# Designing a minibinder for a VapC family toxin

Our target is a type II toxin-antitoxin system VapC family toxin from the Rhizobium/Agrobacterium group.

Target sequence: MRRIVVDTNVFVRALVKEASEHGRIAEALLSSATLVVTPTVLLEGEWVMRGIMKISRQTINQLLSAALEISAFEFEQHTSVAVAVRAHAAGMDFADALHVSLTAADETFLTFDKGLVKLAQKHMNSVSVELAS

Starting minibinder: SSLEEDYIEWIFFMMIAIKQEIKKLKKKIKADPGDSKSKAKLASLEKKLKIIYKAMKEYFKKNGMDDFLEELEEIFKN

Predicted complex (target, then binder):
């Protein structure tokens, strides 16, 4: 089965350029390929939904959570993404949760944001997070 | 905006993908009615899809996006 990286720009252009029913292309891809989802696509999607479209945290989290359950999708950094989606459900900003979750075991995430440190210590306590001073 | 419209199509793609997964799960459960993990996953996805559908419908109505509203209803038709 082909493995296709799903990039927001490339994916959208493919659908629009075909000048076809969106469902036809989507169904064909989902039936014939494994779609590789990158953290950057998720990050872009979340901020557009939240910042531009003003969609609620709950709805955004439902979309992200559902995406993790789709067998046709393979996630780069799957464990980190899954942790970030759970932290987002608990109230953490998705970009913050994702950036913290991508921090390696021998790394420390450094931030000036006291609120971020508190939330990460509560919801993502396996990651080393420190307040910059 | 053009960026907003691009991401609406992305959301439609995600909703179609959820519907395809639901179809796969229904077929799997029909072949194995004792598959409680698939049943739980199916129930979870059906609930999520309804929440997403409702939110997108409200968004399109609020913003007067009749073409996108029509497209949304076509996706969930039968």
């Amino acid at each position: 089965m082909r493995r296709i990286v799903v990039d927001t720009n490339v994916f959208v252009r493919a659908l629009v350029k075909e000048a076809s029913e969106h469902g036809r292309i989507a169904e064909a891809l989902l039936s014939s390929a494994t779609l590789v989802v990158t953290p950057t696509v998720l990050l872009e999607g979340e901020w557009v939904m939240r910042g531009i479209m003003k969609i609620s945290r709950q709805t955004i989290n439902q979309l992200l959570s559902a995406a993790l359950e789709i067998s046709a999708f393979e996630f780069e950094q799957h464990t980190s993404v899954a942790v970030a989606v759970r932290a987002h459900a608990a109230g953490m900003d998705f970009a913050d949760a994702l950036h913290v979750s991508l921090t390696a075991a021998d790394e420390t995430f450094l931030t000036f944001d006291k609120g971020l440190v508190k939330l990460a210590q509560k919801h993502m306590n396996s990651v080393s997070v420190e307040l910059a001073s | 905006s053009s960026l907003e419209e691009d991401y609406i199509e992305w959301i439609f793609f995600m909703m179609i993908a959820i519907k395809q997964e639901i179809k796969k799960l229904k077929k799997k459960i029909k072949a194995d009615p004792g598959d409680s993990k698939s049943k739980a996953k199916l129930a979870s996805l059906e609930k999520k899809l309804k929440i997403i559908y409702k939110a997108m419908k409200e968004y399109f109505k609020k913003n007067g996006m009749d073409d996108f509203l029509e497209e949304l209803e076509e996706i969930f038709k039968n």

Every structure and every effect on binding described here is a computed prediction, not a measurement.

## The hydrophobic face of helix 1

Trial 1 makes two changes in the binder's first helix, Phe13Tyr and Ile16Leu, and predicted binding is greatly reduced. Phe13 sits among the target's Phe11, Ala26, Leu30, Leu35 and Phe73. Tyrosine keeps those neighbours and adds Leu15, but its hydroxyl may be costly to bury in such oily surroundings. Meanwhile, Leu16 only grazes the target's Ala26, where isoleucine rests firmly. Either change could be responsible, and we keep neither.

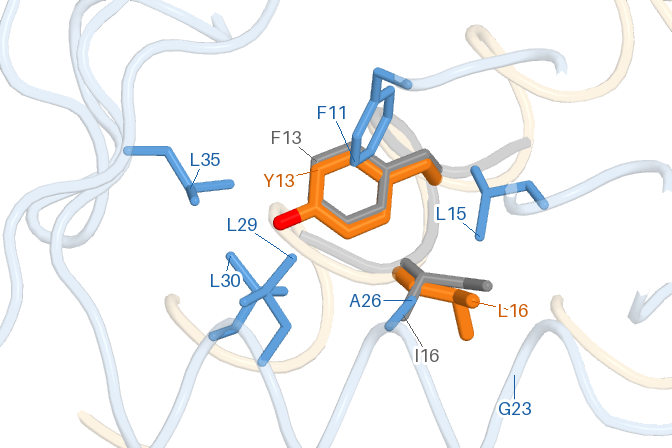
Phe13Tyr and Ile16Leu, with old side chains in gray, new ones in orange, and target residues including Phe11, Ala26 and Leu30 in blue. Each close-up shows one of several predicted models, with close polar atoms joined by dashes; only those that persist from model to model count as bonds in the text.

Trial 2 combines Phe13Ile, Ile18Met and, in helix 2, Ala55Lys. It comes out far behind the starting design in the prediction. Ile13 reaches only the target's Phe11 and Leu15, giving up most of the ring's partners. Met18 keeps the target's Ala66 and adds Ile70, while Lys55 still meets its Thr59. That makes the missing ring the likeliest cause.

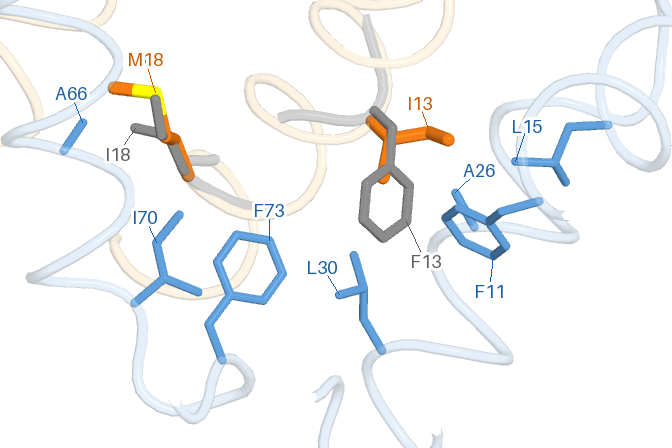
Phe13Ile and Ile18Met beside the target's Phe11, Leu15, Ala66 and Ile70.

Trial 3 alters each helix, with Ile11Tyr, Leu45Tyr and Ile75Asn, and gives a much poorer predicted binder. Originally, Ile11 nestles against the target's Met49, Met53 and Leu63, Leu45 lies on its Ala66 and Glu69, and Ile75 just brushes its His22. The variant cannot be placed reliably on the target, so crowding by the tyrosines is only a guess.

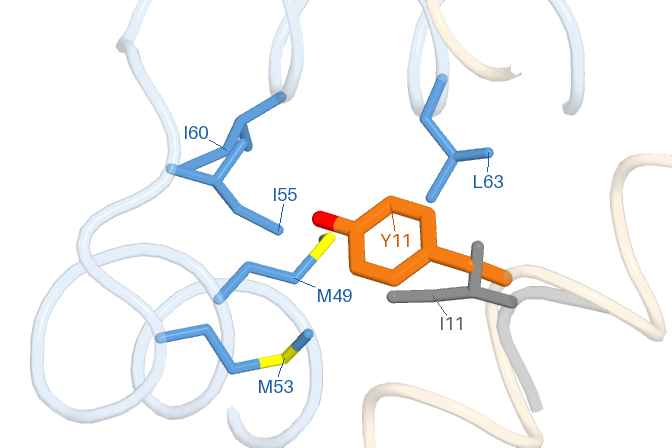
Ile11Tyr laid onto the earlier design's pose, near the target's Met49, Met53 and Leu63.

With Ile11Phe and Ile52Tyr, in trial 4, predicted affinity is far lower. Phe11 of the binder stays with both target methionines but trades Leu63 for Val48. In helix 2, Tyr52 holds the target's Leu63 and loses Gln62, and the binder's Leu3 comes away from the target's Trp47 and Val48. Aromatic rings may be too bulky for these sites, even though the neighbours are largely hydrophobic.

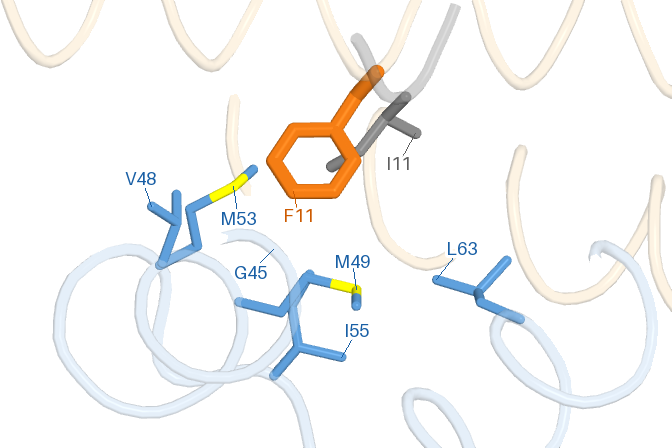
Ile11Phe among the target's Val48, Met49, Met53 and Leu63.

## Helix 2 and the neighbouring core

Trial 5 pairs Ile52Tyr with Glu71Lys, a combination predicted to be severely damaging. In the starting design, still our running best, Ile52 lies against the target's Gln62 and Leu63, and Glu71 in helix 3 hydrogen-bonds to its His22. Extra bulk and a reversed charge could disturb both places, but there is no dependable model of the complex to tell us.

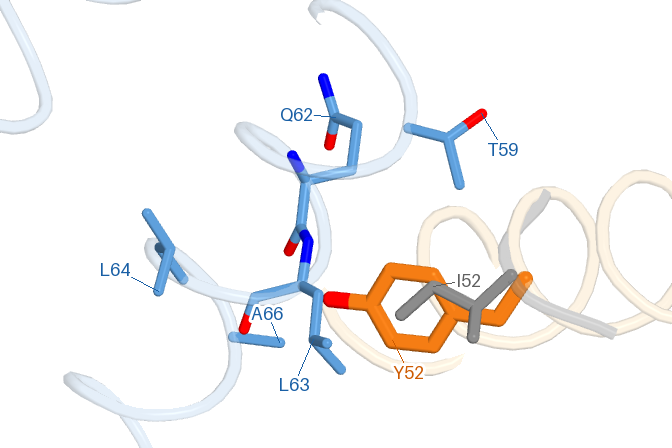
Ile52Tyr with the target's Thr59, Gln62, Leu63 and Ala66.

Trial 6 brings Ile51Val in helix 2 and Glu74Lys in helix 3, and predicted binding is improved. The smaller valine preserves the contact with the target's Gln62, and Lys74 skims its Ser20, where glutamate has no lasting partner. The binder's Ser44 gains a hydrogen bond to the target's Glu69, but that also happens in trials 1 and 2, so the contacts don't really explain the gain. Both changes enter the running best.

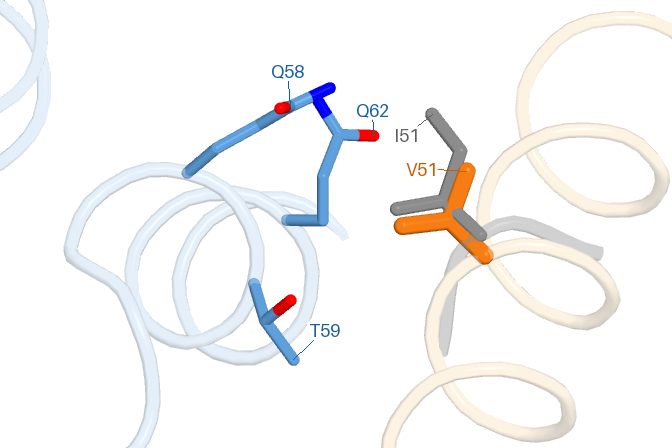
Ile51Val next to the target's Gln58, Thr59 and Gln62.

Trial 7 adds Trp10Phe, Met14Ile and Ala55Gly, and comes out ahead in the prediction. Look at how helix 1 repacks. Trp10 touches the target's Phe11, Val41 and Leu63, whereas Phe10 meets its Val6, Thr8, Phe11 and Val12. Ile14 takes over the target's Leu63, leaving methionine's partners Ala67 and Phe73. In helix 2, Gly55 hardly reaches the target's Thr59.

Elsewhere, the binder's Ile18, Val51 and Ile52 pick up the target's Ile70, Gln58 and Gln62 respectively, although Ile11 and Lys48 of the binder lose some packing. More compact side chains may let the helices settle better, but we can't credit any one change. We carry all three forward.

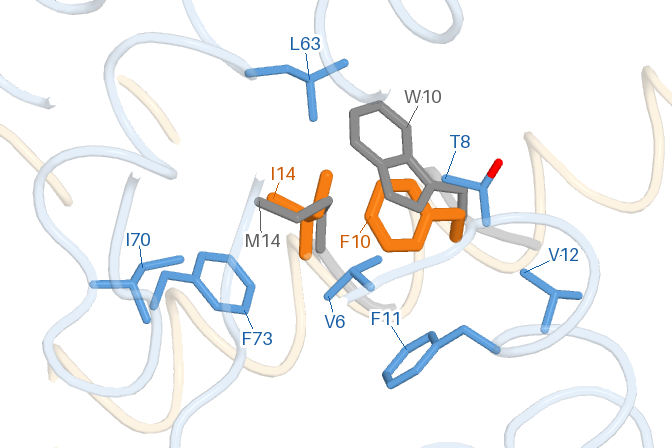
Trp10Phe and Met14Ile against the target's Val6, Thr8, Phe11, Val12 and Leu63.

## The polar rim and the middle of helix 1

In trial 8 the changes are Lys23Arg and Glu71Met, and predicted binding is essentially unchanged. Arg23 turns a glancing contact with the target's Glu27 into a salt bridge, and Met71 leans on its His22, which Glu71 no longer holds in the running best. However, the binder's Gln20 loses that same Glu27, and its Phe13 loses the target's Val16. Perhaps gains and losses cancel. The running best stays.

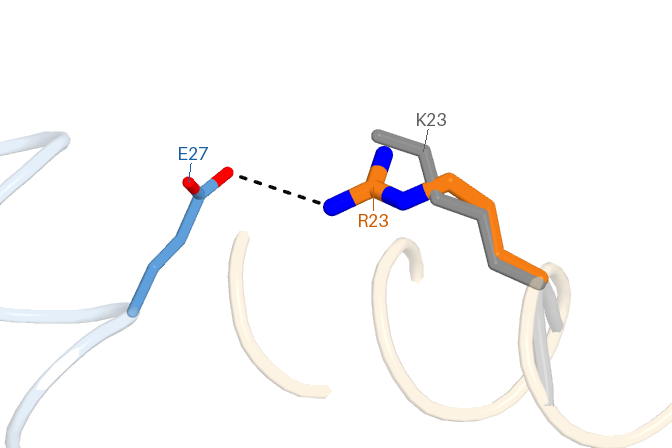
Lys23Arg beside the target's Glu27.

Trial 9, Ala17Gln with Lys48Gln, yields a poorer predicted binder. Ala17 tucks against the target's Leu30 and Ile70, while the longer, polar glutamine finds no stable partner. In helix 2, Gln48 hydrogen-bonds to the target's Gln62 but gives up lysine's salt bridge with Glu69. The binder shifts, and its Tyr7 loses a hydrogen bond to the target's Glu44. Crowding at 17 and the lost charge at 48 are both plausible causes.

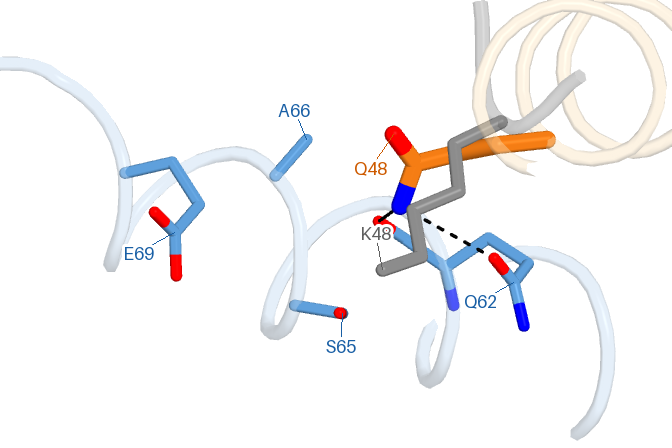
Lys48Gln with the target's Gln62, Ser65, Ala66 and Glu69.

Trial 10 introduces Leu3Pro, Phe12Leu and Gln20His, all in helix 1. They are predicted to be tolerated, about level with the running best. Pro3 lets go of the target's Val48, and position 12 has no steady partner either way. His20 still rests on the target's Glu27 and Leu30, without glutamine's hydrogen bond to Ser31. The lost contacts seem dispensable, but with no gain, the changes are left behind.

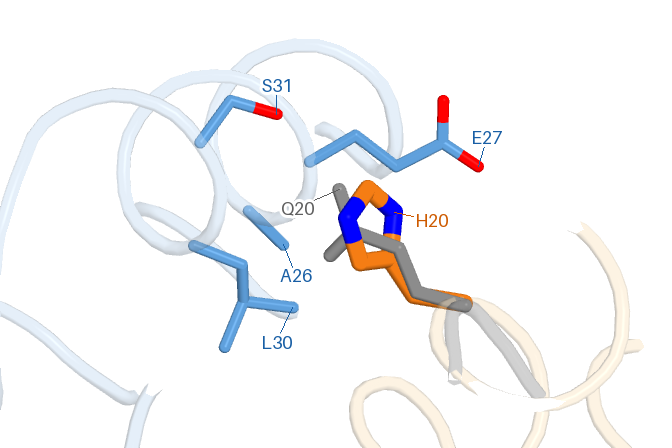
Gln20His near the target's Glu27, Leu30 and Ser31.

For trial 11 we have Ala17Asn, Ile52Val and Glu71Asp, and predicted affinity is much lower. Val52 keeps isoleucine's target partners, Gln62 and Leu63, and position 71 remains unengaged. Asn17, though, loses the target's Leu30, and along the same helix Tyr7, Phe10 and Phe13 lose the target's Glu44, Val6 and Phe11 respectively. As in trial 9, we might suspect that a larger, polar residue at 17 unseats helix 1.

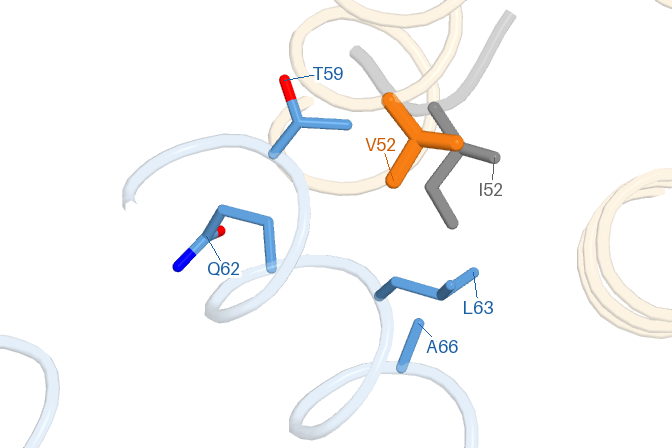
Ile52Val against the target's Gln62 and Leu63.

Trial 12 makes Phe10Ile, Phe13Met and Ala17Leu, and predicted binding is reduced. Ile10 retains only the target's Val12, and Met13 merely grazes its Phe11, so most of the packing supplied by the two rings disappears. Leu17 keeps the target's Ile70 and exchanges Leu30 for Phe73. Notice that all three replacements are hydrophobic, which suggests that shape matters here as well as oiliness.

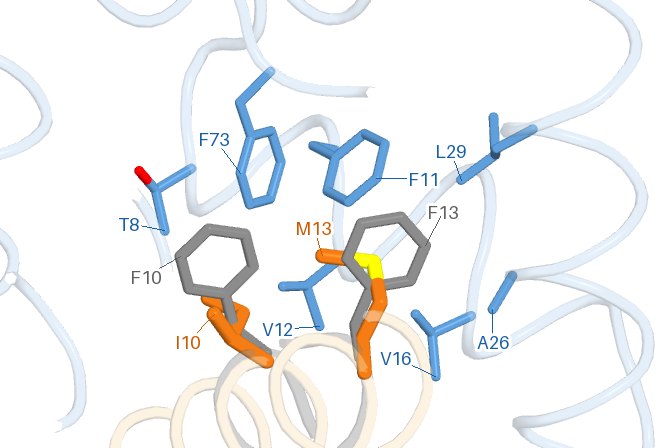
Phe13Met and Phe10Ile among the target's Phe11, Val12, Ala26 and Phe73.

## Charged contacts and the packing beside them

Trial 13 consists of Ile8Val, Glu21Lys and Glu71Tyr, and comes out far behind in the prediction. Binder positions 8 and 71 make little or no contact before or after. Glu21, in helix 1, lies on the target's Ile70 and hydrogen-bonds to both the backbone and side chain of its Ser71. Lysine turns instead to the target's Glu69, and the binder's Tyr7 and Phe10 lose contacts. The new salt bridge apparently cannot make up for what is lost.

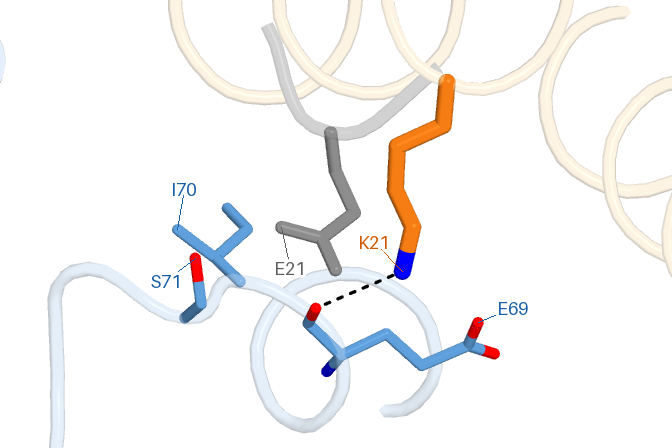
Glu21Lys beside the target's Glu69, Ile70 and Ser71.

Phe10Lys, Lys48Phe and Gly55Ala make up trial 14, and together they are predicted to be highly damaging. No trustworthy bound arrangement emerges, so we can reason only from the old contacts. Lys10 would bring a charge to the target's nonpolar Val6, Phe11 and Val12, and Phe48 cannot form the salt bridge to its Glu69. Ala55 simply restores the starting residue, making it a less likely culprit.

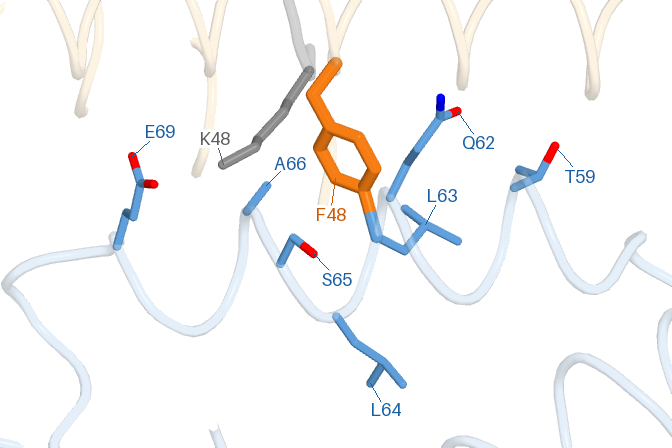
Lys48Phe with the target's Ser65, Ala66 and Glu69.

Trial 15 tests Asp6Lys and Glu9Asn, early in helix 1, alongside Gly55Ala. Predicted affinity is lower. Asp6 forms salt bridges with the target's Arg13 and Lys17; lysine forfeits both, though it hydrogen-bonds to the target's Thr8. Position 9 makes only faint contacts either way, and Ala55 regains the target's Thr59. Placing a positive charge near two basic residues is the most natural explanation, although it isn't tested alone.

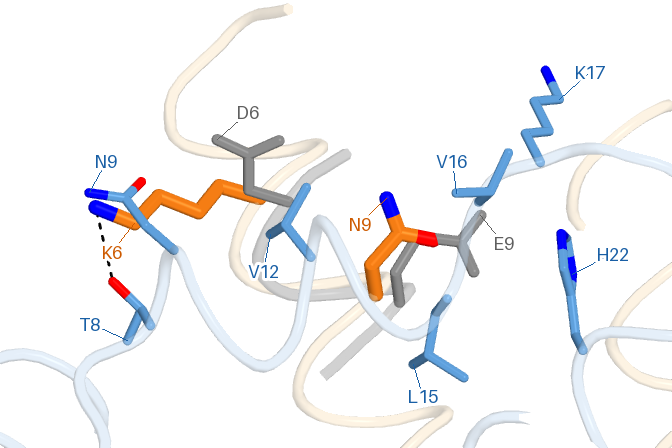
Asp6Lys and Glu9Asn near the target's Thr8, Val12 and Lys17.

In trial 16, Ser2Glu, Ile18Phe and Gly55His produce a far poorer predicted binder. Ser2, in the binder's opening loop, has no regular partner, but Ile18 fits against the target's Ala66 and Ile70, and Gly55 lies close to its Thr59. Rings at those two sites might hold the helices off the surface. The variant's placement is too uncertain to check this.

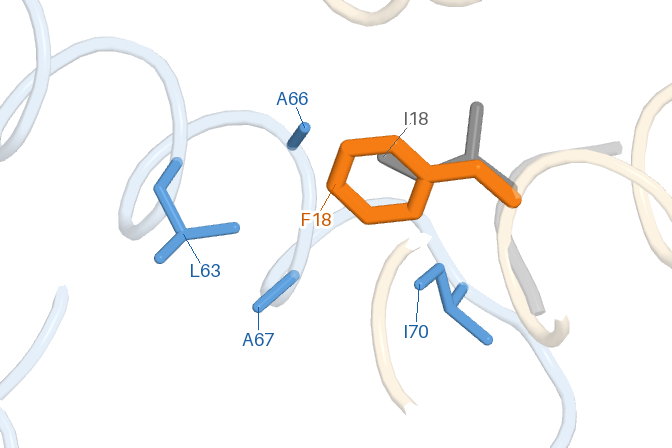
Ile18Phe with the target's Leu63, Ala66, Ala67 and Ile70.

Trial 17 combines Phe13Tyr, Leu45Asp and Val51Phe, and predicted binding is sharply reduced. The binder shifts, and Tyr13 leaves phenylalanine's broad pocket for the target's Leu15 and Ile70. Asp45 replaces leucine's packing with a negative charge close to the target's Glu69, while Phe51 keeps valine's partners, the target's Gln58 and Gln62. A poorly accommodated hydroxyl and charge repulsion could both contribute.

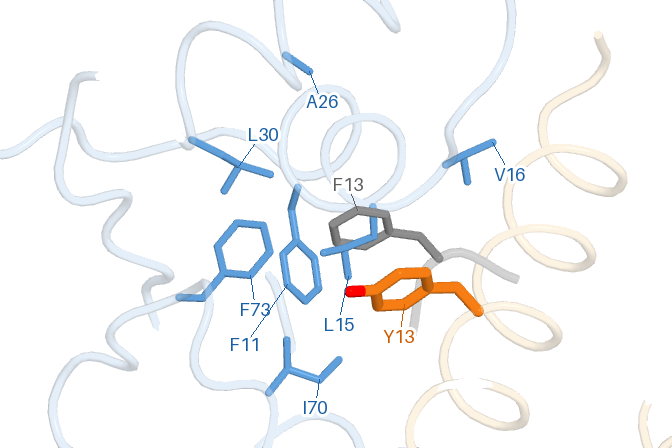
Phe13Tyr among the target's Phe11, Leu15, Leu30, Ile70 and Phe73.

## What this target wants from a binder

The best design overall comes from trial 7. It carries Trp10Phe, Met14Ile, Ile51Val, Ala55Gly and Glu74Lys, and is a better predicted binder than the start, with a confidently modelled interface.

Its sequence: SSLEEDYIEFIFFIMIAIKQEIKKLKKKIKADPGDSKSKAKLASLEKKLKVIYKGMKEYFKKNGMDDFLEELEKIFKN

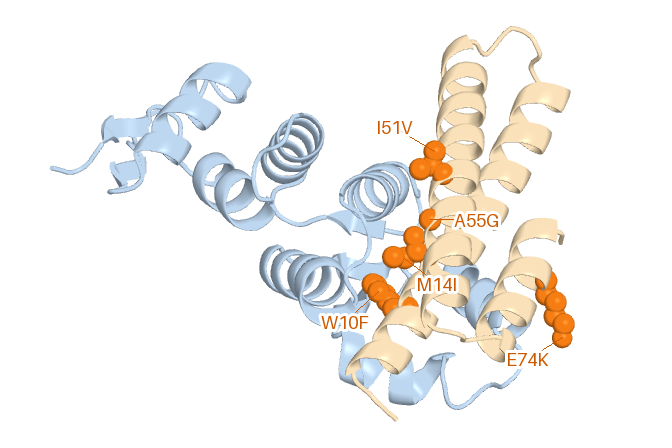
The whole final complex, with the target pale blue, the binder pale orange, and side chains that differ from the start as orange spheres.

Because the changes come in groups, our lessons about single positions are inferences. The predictions favor a closely fitted hydrophobic face on binder helix 1: phenylalanine at 10 against the target's Val6, Phe11 and Val12, phenylalanine at 13 in the pocket around its Leu30 and Phe73, isoleucines at 11, 14 and 18, and a small alanine at 17. On helix 2, they favor leucine at 45, valine at 51, isoleucine at 52 and a tiny residue at 55, facing the target's helix from Gln58 to Glu69.

Around that core, they favor matched polar partners. The binder's Asp6 pairs with the target's Arg13 and Lys17, Tyr7 with its Thr8 and Glu44, Glu21 with its Ser71, and Lys48 with its Glu69. Binder positions 3, 12, 20 and 23 appear more forgiving.

Designs fare worse in the predictions when they replace either phenylalanine with a non-aromatic residue, add a hydroxyl at 13, enlarge 17, put rings at 11, 18, 52 or 55, reverse the charge at 6 or 21, remove it at 48, or set an acid beside the target's Glu69. Above all, the predictions favor keeping the core snugly seated over gaining an extra polar contact at its edge.